Biochemist: This site on a bacterial tetratricopeptide repeat protein mixes aromatic rings with amides and charged groups. How does a minibinder cover the rings while satisfying their polar neighbors?

The target: MNFEAFTNSLSQAVPSKELSVYLQSLWYDGKGDWNKAHTIIQDMEDETGSWIHAYLHRKEGDKWNANYWYTRASKSMPHYDLEQEWEEIVKALL

The starting binder: HLNIPELEELARTIIGIRAEIKKIIDGIAATADEADALYHASGGNQRYLRKFQRLHKKVWELFDIIYALRRIQAGAEKRIEILLSQ

This is the structural model for those sequences.
Amino acid sequence: MNFEAFTNSLSQAVPSKELSVYLQSLWYDGKGDWNKAHTIIQDMEDETGSWIHAYLHRKEGDKWNANYWYTRASKSMPHYDLEQEWEEIVKALL
Amino acid sequence: HLNIPELEELARTIIGIRAEIKKIIDGIAATADEADALYHASGGNQRYLRKFQRLHKKVWELFDIIYALRRIQAGAEKRIEILLSQ
């Protein structure tokens, strides 16, 4: 599915079961359910899981925790806004 | 079918880990606040930067411990799910 289809799917009650666990986390975050997004990803310690984990902690304002996970994702905290980062992560995983 | 003693031990483990993580989070908050103040005040001062780096390393080590404890907690939670599904 493309980015527009993913974004349109946020109107549904649940994410498609065909989405990866990474995209399911970002789906719940995009729908406004930060706690569910975090629960899905918090134990995924690969680079992709770490990137989403970092983004979620940046979104909540926990900069030290976010930086810990950005480092594990081999990245640094972006200077651009959260909406742009969400889009980047989703597009990278579609 | 239910192994009550094993379930009770897993629950105690999870409760103990949650309490330990909370204590470590409180320690991180204090250390991170001090580190942020030093970074803001550093202005290129090498003594301040070295102290900042030591506190930064301490914060990272505490996060390593938290997430190691989280992995143990997650294992216990998974075991409970398996036991309850039998």
């Amino acid at each position: 599915m493309n980015f527009e289809a993913f974004t349109n799917s946020l109107s549904q009650a649940v994410p498609s079961k065909e989405l990866s666990v990474y995209l399911q986390s970002l789906w719940y975050d995009g729908k406004g359910d930060w706690n569910k997004a975090h629960t899905i990803i918090q134990d995924m310690e690969d680079e992709t899981g770490s990137w989403i984990h970092a983004y979620l902690h940046r979104k909540e304002g926990d900069k030290w925790n976010a930086n810990y996970w950005y480092t594990r994702a081999s990245k640094s905290m972006p200077h651009y806004d959260l909406e742009q980062e969400w889009e980047e992560i989703v597009k990278a995983l579609l | 079918h239910l192994n009550i003693p094993e379930l009770e031990e897993l629950a105690r483990t999870i409760i103990g880990i949650r309490a330990e993580i909370k204590k470590i989070i409180d320690g991180i908050a204090a250390t991170a606040d001090e580190a942020d103040a030093l970074y803001h005040a550093s202005g290129g001062n090498q003594r301040y930067l070295r102290k900042f780096q030591r506190l930064h390393k301490k914060v990272w080590e505490l996060f390593d411990i938290i997430y190691a404890l989280r992995r143990i907690q997650a294992g216990a939670e998974k075991r409970i799910e398996i036991l309850l599904s039998q």

Structural biologist: Its first two helices surround the target's W64, and the second continues past target Y68 and W69 to pair arginines with target D43 and E45. All structures and mutation effects here are computed, not measured.

Biochemist: What does D36N+Y67F+R70Y do to the binder?

Structural biologist: It is predicted to bind much worse, with no reliable pose. Originally, binder D36 hydrogen-bonds to target W64, Y67 hydrogen-bonds to target N65 and W69, and R70 forms a salt bridge with target D43. Losing a hydroxyl and charges could matter, but the effects are inseparable.

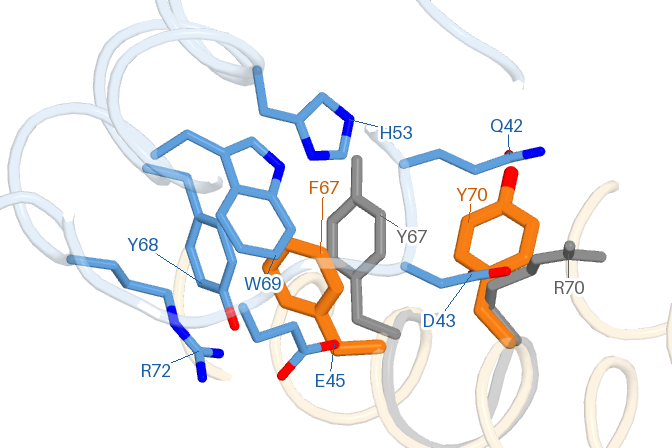
Y67F and R70Y overlaid on the earlier pose near target D43, Y68 and W69, with old side chains gray, new ones orange and target residues blue. Each close-up shows one of several predicted models, with close polar atoms joined by dashes; a bond that most other predictions lack is treated as absent in the text.

Biochemist: And F63Q, in the second helix?

Structural biologist: That is predicted to bind better, and becomes the best design so far. Phenylalanine rested against target W64, N65 and Y68. Glutamine still meets Y68, and its amide hydrogen-bonds to N65 and the W64 backbone, which may explain the gain. The first helix adjusts too: binder K22 pairs with target D62, while A29 and D33 replace A35 and D36 against target W64.

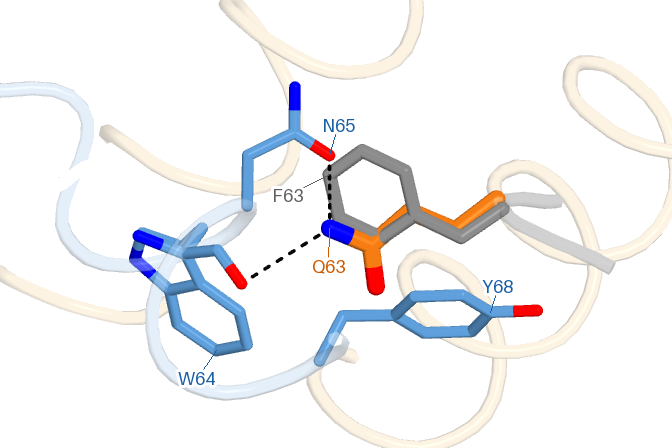
F63Q beside target W64, N65 and Y68.

Biochemist: Building on that, V59I+Q63F+A74S?

Structural biologist: The prediction is strongly deleterious. Binder V59 lay against target W64, and A74 only grazed target D43. Restoring phenylalanine removes the amide's hydrogen bonds, but without a dependable pose the cause is uncertain.

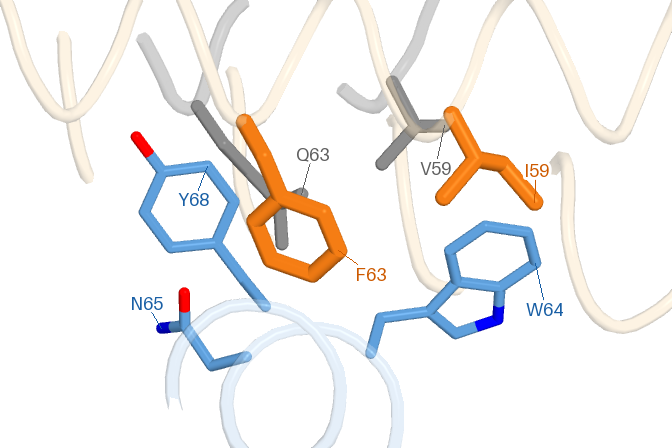
Q63F and V59I overlaid on the earlier pose near target W64, N65 and Y68.

Biochemist: What about Q63W alone?

Structural biologist: It is predicted to bind far worse, with no trustworthy placement. An indole cannot reproduce glutamine's bonding to target N65 and the W64 backbone, and may fit poorly in these surroundings.

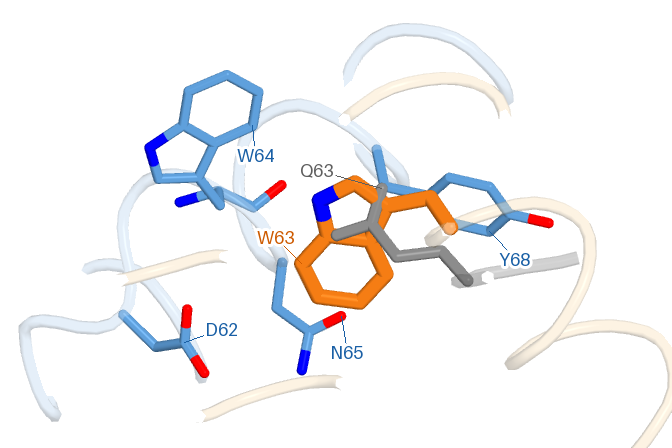
Q63W overlaid on the earlier pose among target W64, N65 and Y68.

Biochemist: How does K22D+F52M+Y67W fare?

Structural biologist: Worse binding is predicted. Reversing the charge at binder position 22 loses the salt bridge to target D62, and positions 52 and 33 lose their hold on target W64. The new tryptophan keeps the bond to target N65 and reaches H53, but no longer hydrogen-bonds to W69.

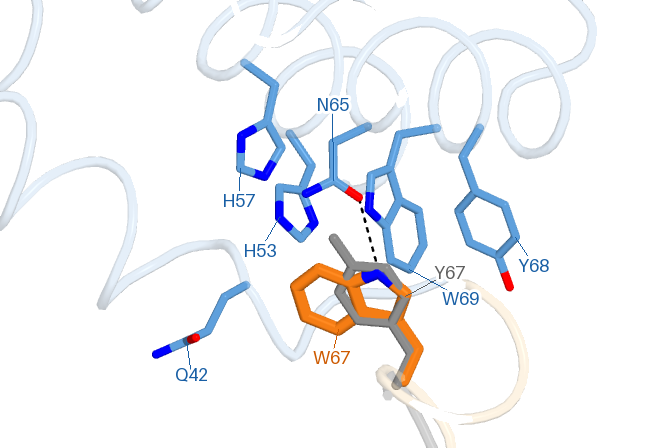
Y67W near target H53, N65, Y68 and W69.

Biochemist: And V59I by itself?

Structural biologist: It is predicted to be neutral. Isoleucine sits against target W64 as valine did, so an extra carbon seems tolerated. The best design so far keeps valine.

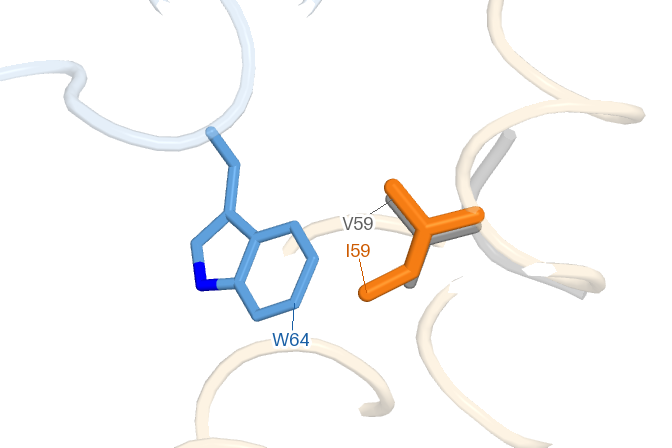
V59I next to target W64.

Biochemist: What happens with R70Q?

Structural biologist: This mutant is predicted to bind worse. The salt bridge to target D43 becomes a hydrogen bond from an uncharged amide, suggesting that the carboxylate prefers a positive partner.

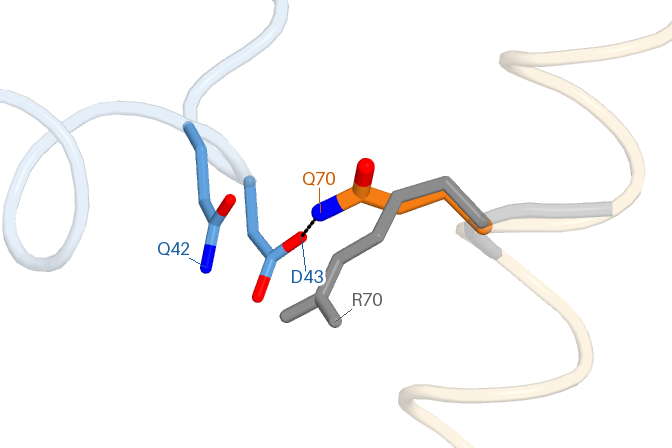
R70Q beside target Q42 and D43.

Biochemist: Take A29I+W60V+D64Y.

Structural biologist: It is predicted to be highly deleterious, and the pose becomes uncertain. Binder A29 touched target W64, W60 covered target N67, Y68 and T71, and D64 bonded to target Y68 and R72. Crowding, a smaller covering surface or the lost charge could each contribute.

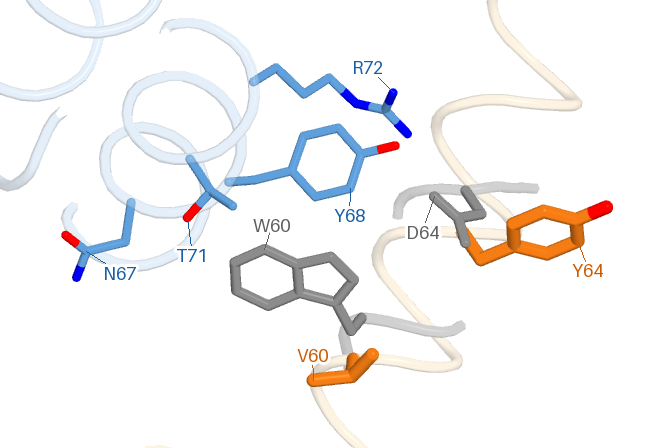
W60V and D64Y overlaid on the earlier pose near target N67, Y68, T71 and R72.

Biochemist: And V59F+R71Y+A74E?

Structural biologist: Predicted binding is much worse, without a credible pose. Binder R71 can no longer form its salt bridge with target E45, glutamate puts a negative charge near target D43, and phenylalanine may crowd target W64.

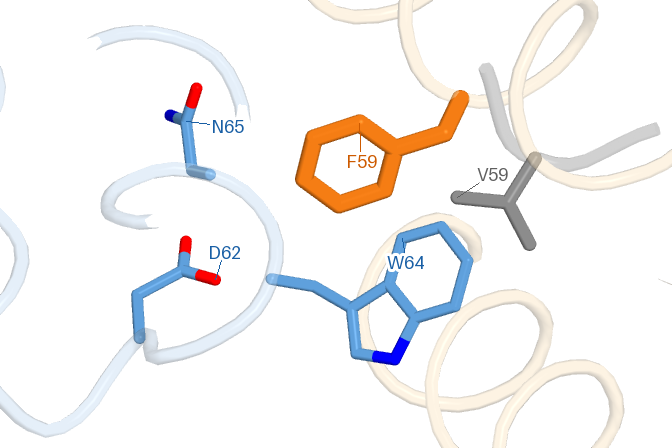
V59F near target D62, W64 and N65.

Biochemist: What of D33Y+W60M+Q63I?

Structural biologist: That is predicted to bind far worse, with no settled arrangement. It replaces the aspartate bonded to target W64, the broad ring over target Y68 and the amide bonded to target N65, so I cannot single out a cause.

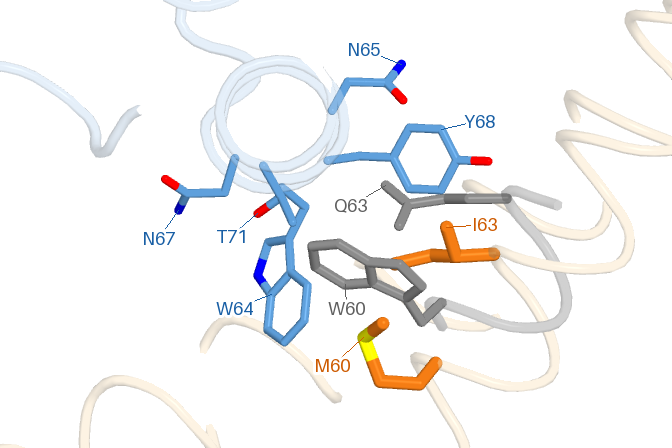
Q63I and W60M overlaid on the earlier pose near target W64, N65 and Y68.

Biochemist: Suppose we take Y67R+R70Y+A74Q.

Structural biologist: A strongly deleterious effect is predicted, and the placement is unreliable. The binder gives up its ring against target Y68 and W69 and its arginine facing target D43. A new arginine one turn away apparently does not compensate.

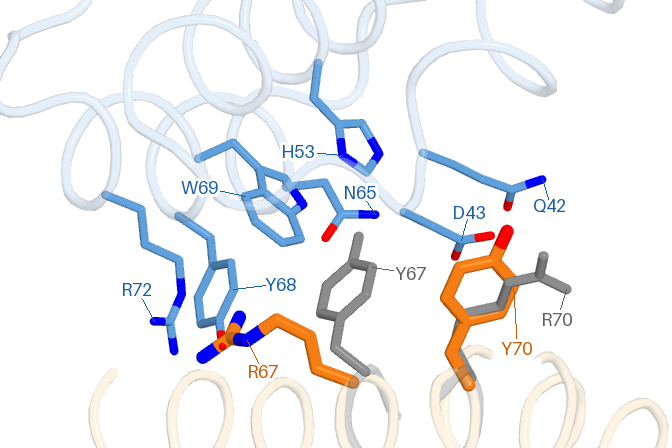
Y67R and R70Y overlaid on the earlier pose near target D43, Y68 and W69.

Biochemist: How about W60Y?

Structural biologist: Predicted binding is about the same, so tryptophan stays. Tyrosine leaves target T71 but lies against W64 and Y68 and hydrogen-bonds to the backbone of N67 and Y68. Either ring appears to serve.

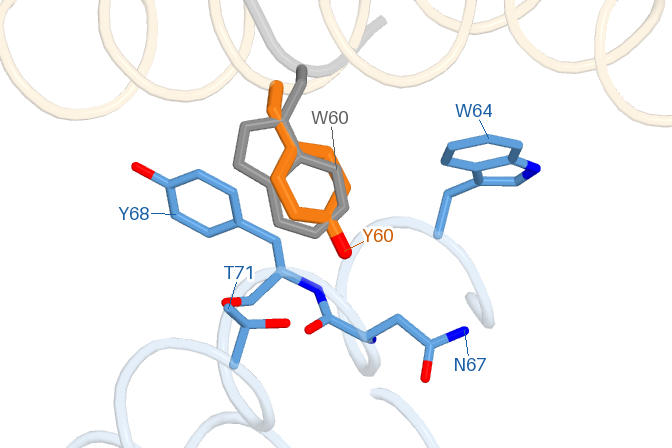
W60Y among target W64, N67, Y68 and T71.

Biochemist: And A74S alone?

Structural biologist: It is predicted to be neutral and is not kept. Serine hydrogen-bonds to target D43, and binder R70 gains contact with target Q42. An exposed bond may offer little over bonding to water. Since V59I is also neutral, V59I+Q63F+A74S probably suffers from Q63F or from the combination.

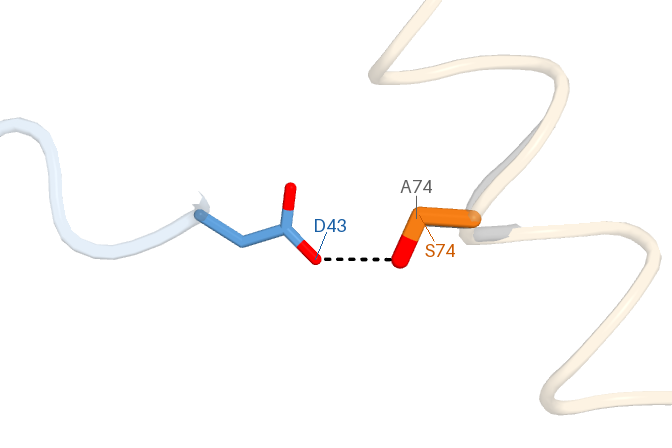
A74S beside target D43.

Biochemist: What does Q63L do?

Structural biologist: It is predicted to bind much worse, leaving no convincing pose. Leucine is close to glutamine in size, but has neither its hydrogen bonds around target W64 and N65 nor phenylalanine's flat face. Hydrophobic bulk alone seems insufficient.

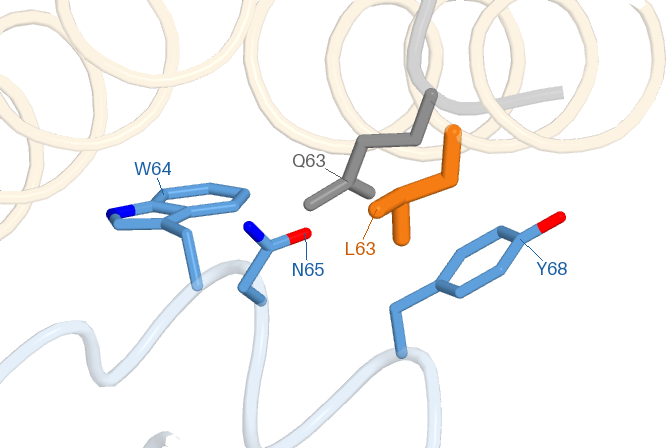
Q63L overlaid on the earlier pose near target W64, N65 and Y68.

Biochemist: And D33L+W60M+Y67F?

Structural biologist: The prediction is severely deleterious, with the pose in doubt. The new side chains cannot hydrogen-bond to target W64, N65 and W69 as the old ones did, and methionine offers no ring to target Y68. Their shares are unknown.

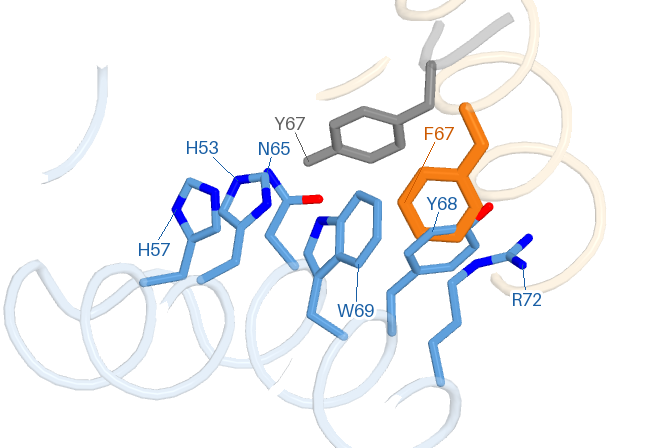
Y67F overlaid on the earlier pose near target N65, Y68 and W69.

Biochemist: How does D33Y+F52E+Q63W compare?

Structural biologist: It is predicted to bind worse. Binder Y33 both touches and hydrogen-bonds to target W64, but E52 lets go of it, and K22 loses target D62. Binder W63 lies against target N65 and Y68 without glutamine's hydrogen bonds. Unlike Q63W alone, this mutant holds a pose, so context evidently matters.

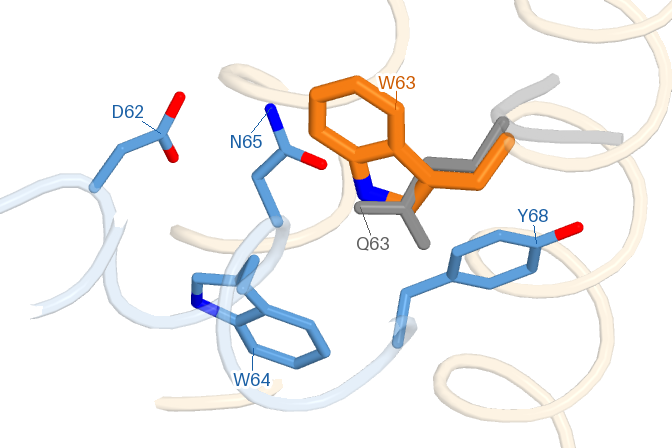
Q63W near target D62, W64, N65 and Y68.

Biochemist: What about V59L+Y67N+R70K?

Structural biologist: Far worse binding is predicted, and no pose is dependable. Leucine stays hydrophobic beside target W64 and lysine stays positive near target D43. I suspect the lost ring against target Y68 and W69 most, though that mutation is not isolated.

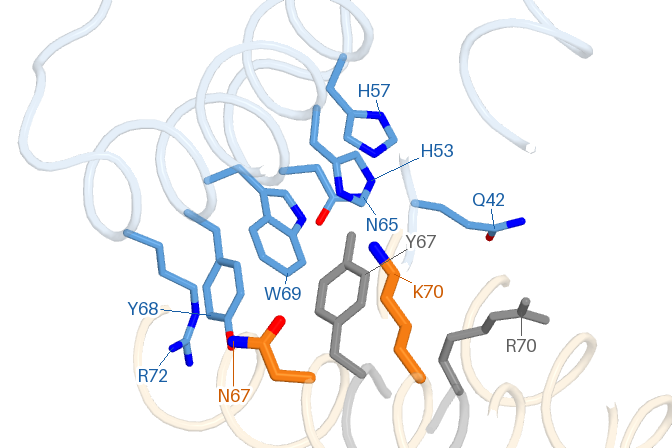
Y67N and R70K overlaid on the earlier pose near target N65, Y68 and W69.

Biochemist: And G16P+Q63F+I66K?

Structural biologist: This is predicted to be beneficial, and becomes the best design so far. Phenylalanine again lies against target W64, N65 and Y68, while binder W60 leaves target T71 and D26 nears the like-charged target D62. Q63F alone would simply restore the starting sequence, so G16P, I66K or both presumably help. Neither makes steady target contact, and the contacts do not explain the gain.

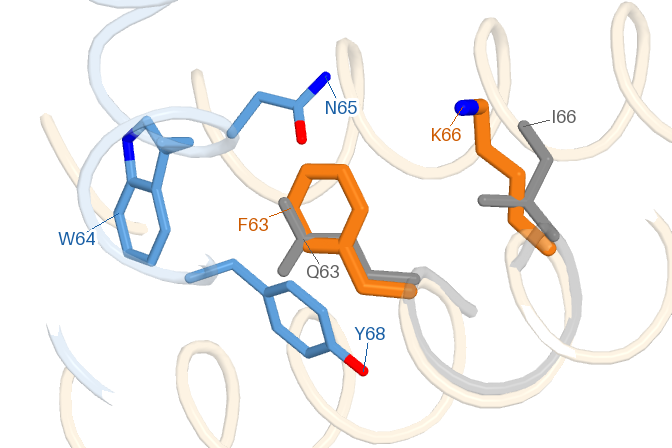
Q63F and I66K, with target W64, N65 and Y68.

Biochemist: From there, D33S+H56N+Y67F?

Structural biologist: It is predicted to bind worse. Binder S33 still hydrogen-bonds to target W64 but no longer rests against it, while N56 keeps its contact there. Binder F67 shifts toward target D43, E45 and R72, losing tyrosine's hydrogen bonds to N65 and W69. The missing hydroxyl is a plausible contributor.

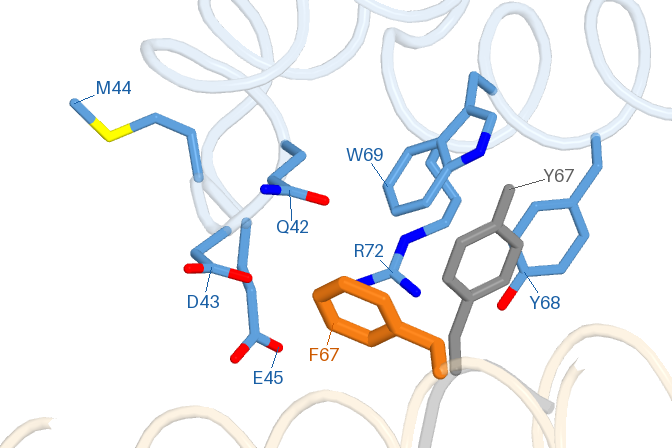
Y67F near target D43, E45, W69 and R72.

Biochemist: Which design comes out best overall?

Structural biologist: The starting binder with G16P+I66K, which has a confidently modelled interface and is predicted to bind much better than the start.

Its sequence: HLNIPELEELARTIIPIRAEIKKIIDGIAATADEADALYHASGGNQRYLRKFQRLHKKVWELFDIKYALRRIQAGAEKRIEILLSQ

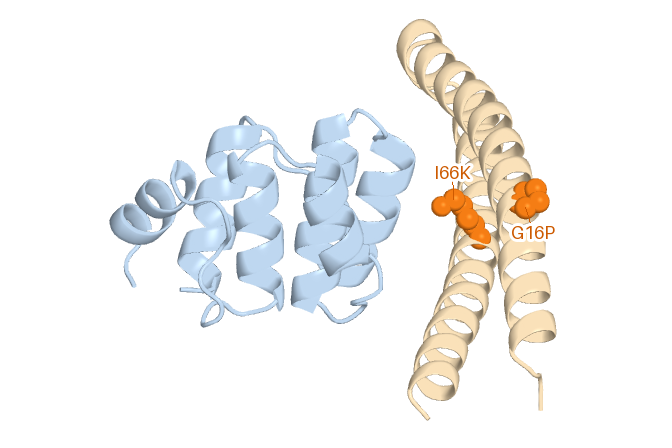
The final complex, with the target pale blue, the binder pale orange and side chains that differ from the start as orange spheres.

Biochemist: So what does this target want?

Structural biologist: The predictions favor enclosing target W64 with binder A29, A32, F52, H56 and valine or isoleucine at 59, with D33 accepting a hydrogen bond. Along target Y68 they favor tryptophan or tyrosine at binder position 60, aspartate at 64, and glutamine or, depending on context, phenylalanine at 63. Binder Y67 supplies both ring and hydroxyl around target N65 and W69, and every mutant replacing it fares worse, though always with other mutations. Positive charges at binder positions 22, 70 and 71 match target D62, D43 and E45, with the clearest evidence for R70.

The predictions argue against leucine or tryptophan at 63, against neutralizing R70 and, less certainly, against removing the rings at 52, 60 and 67. They favor keeping the binder's P16 and K66 together, although neither has a steady partner on the target.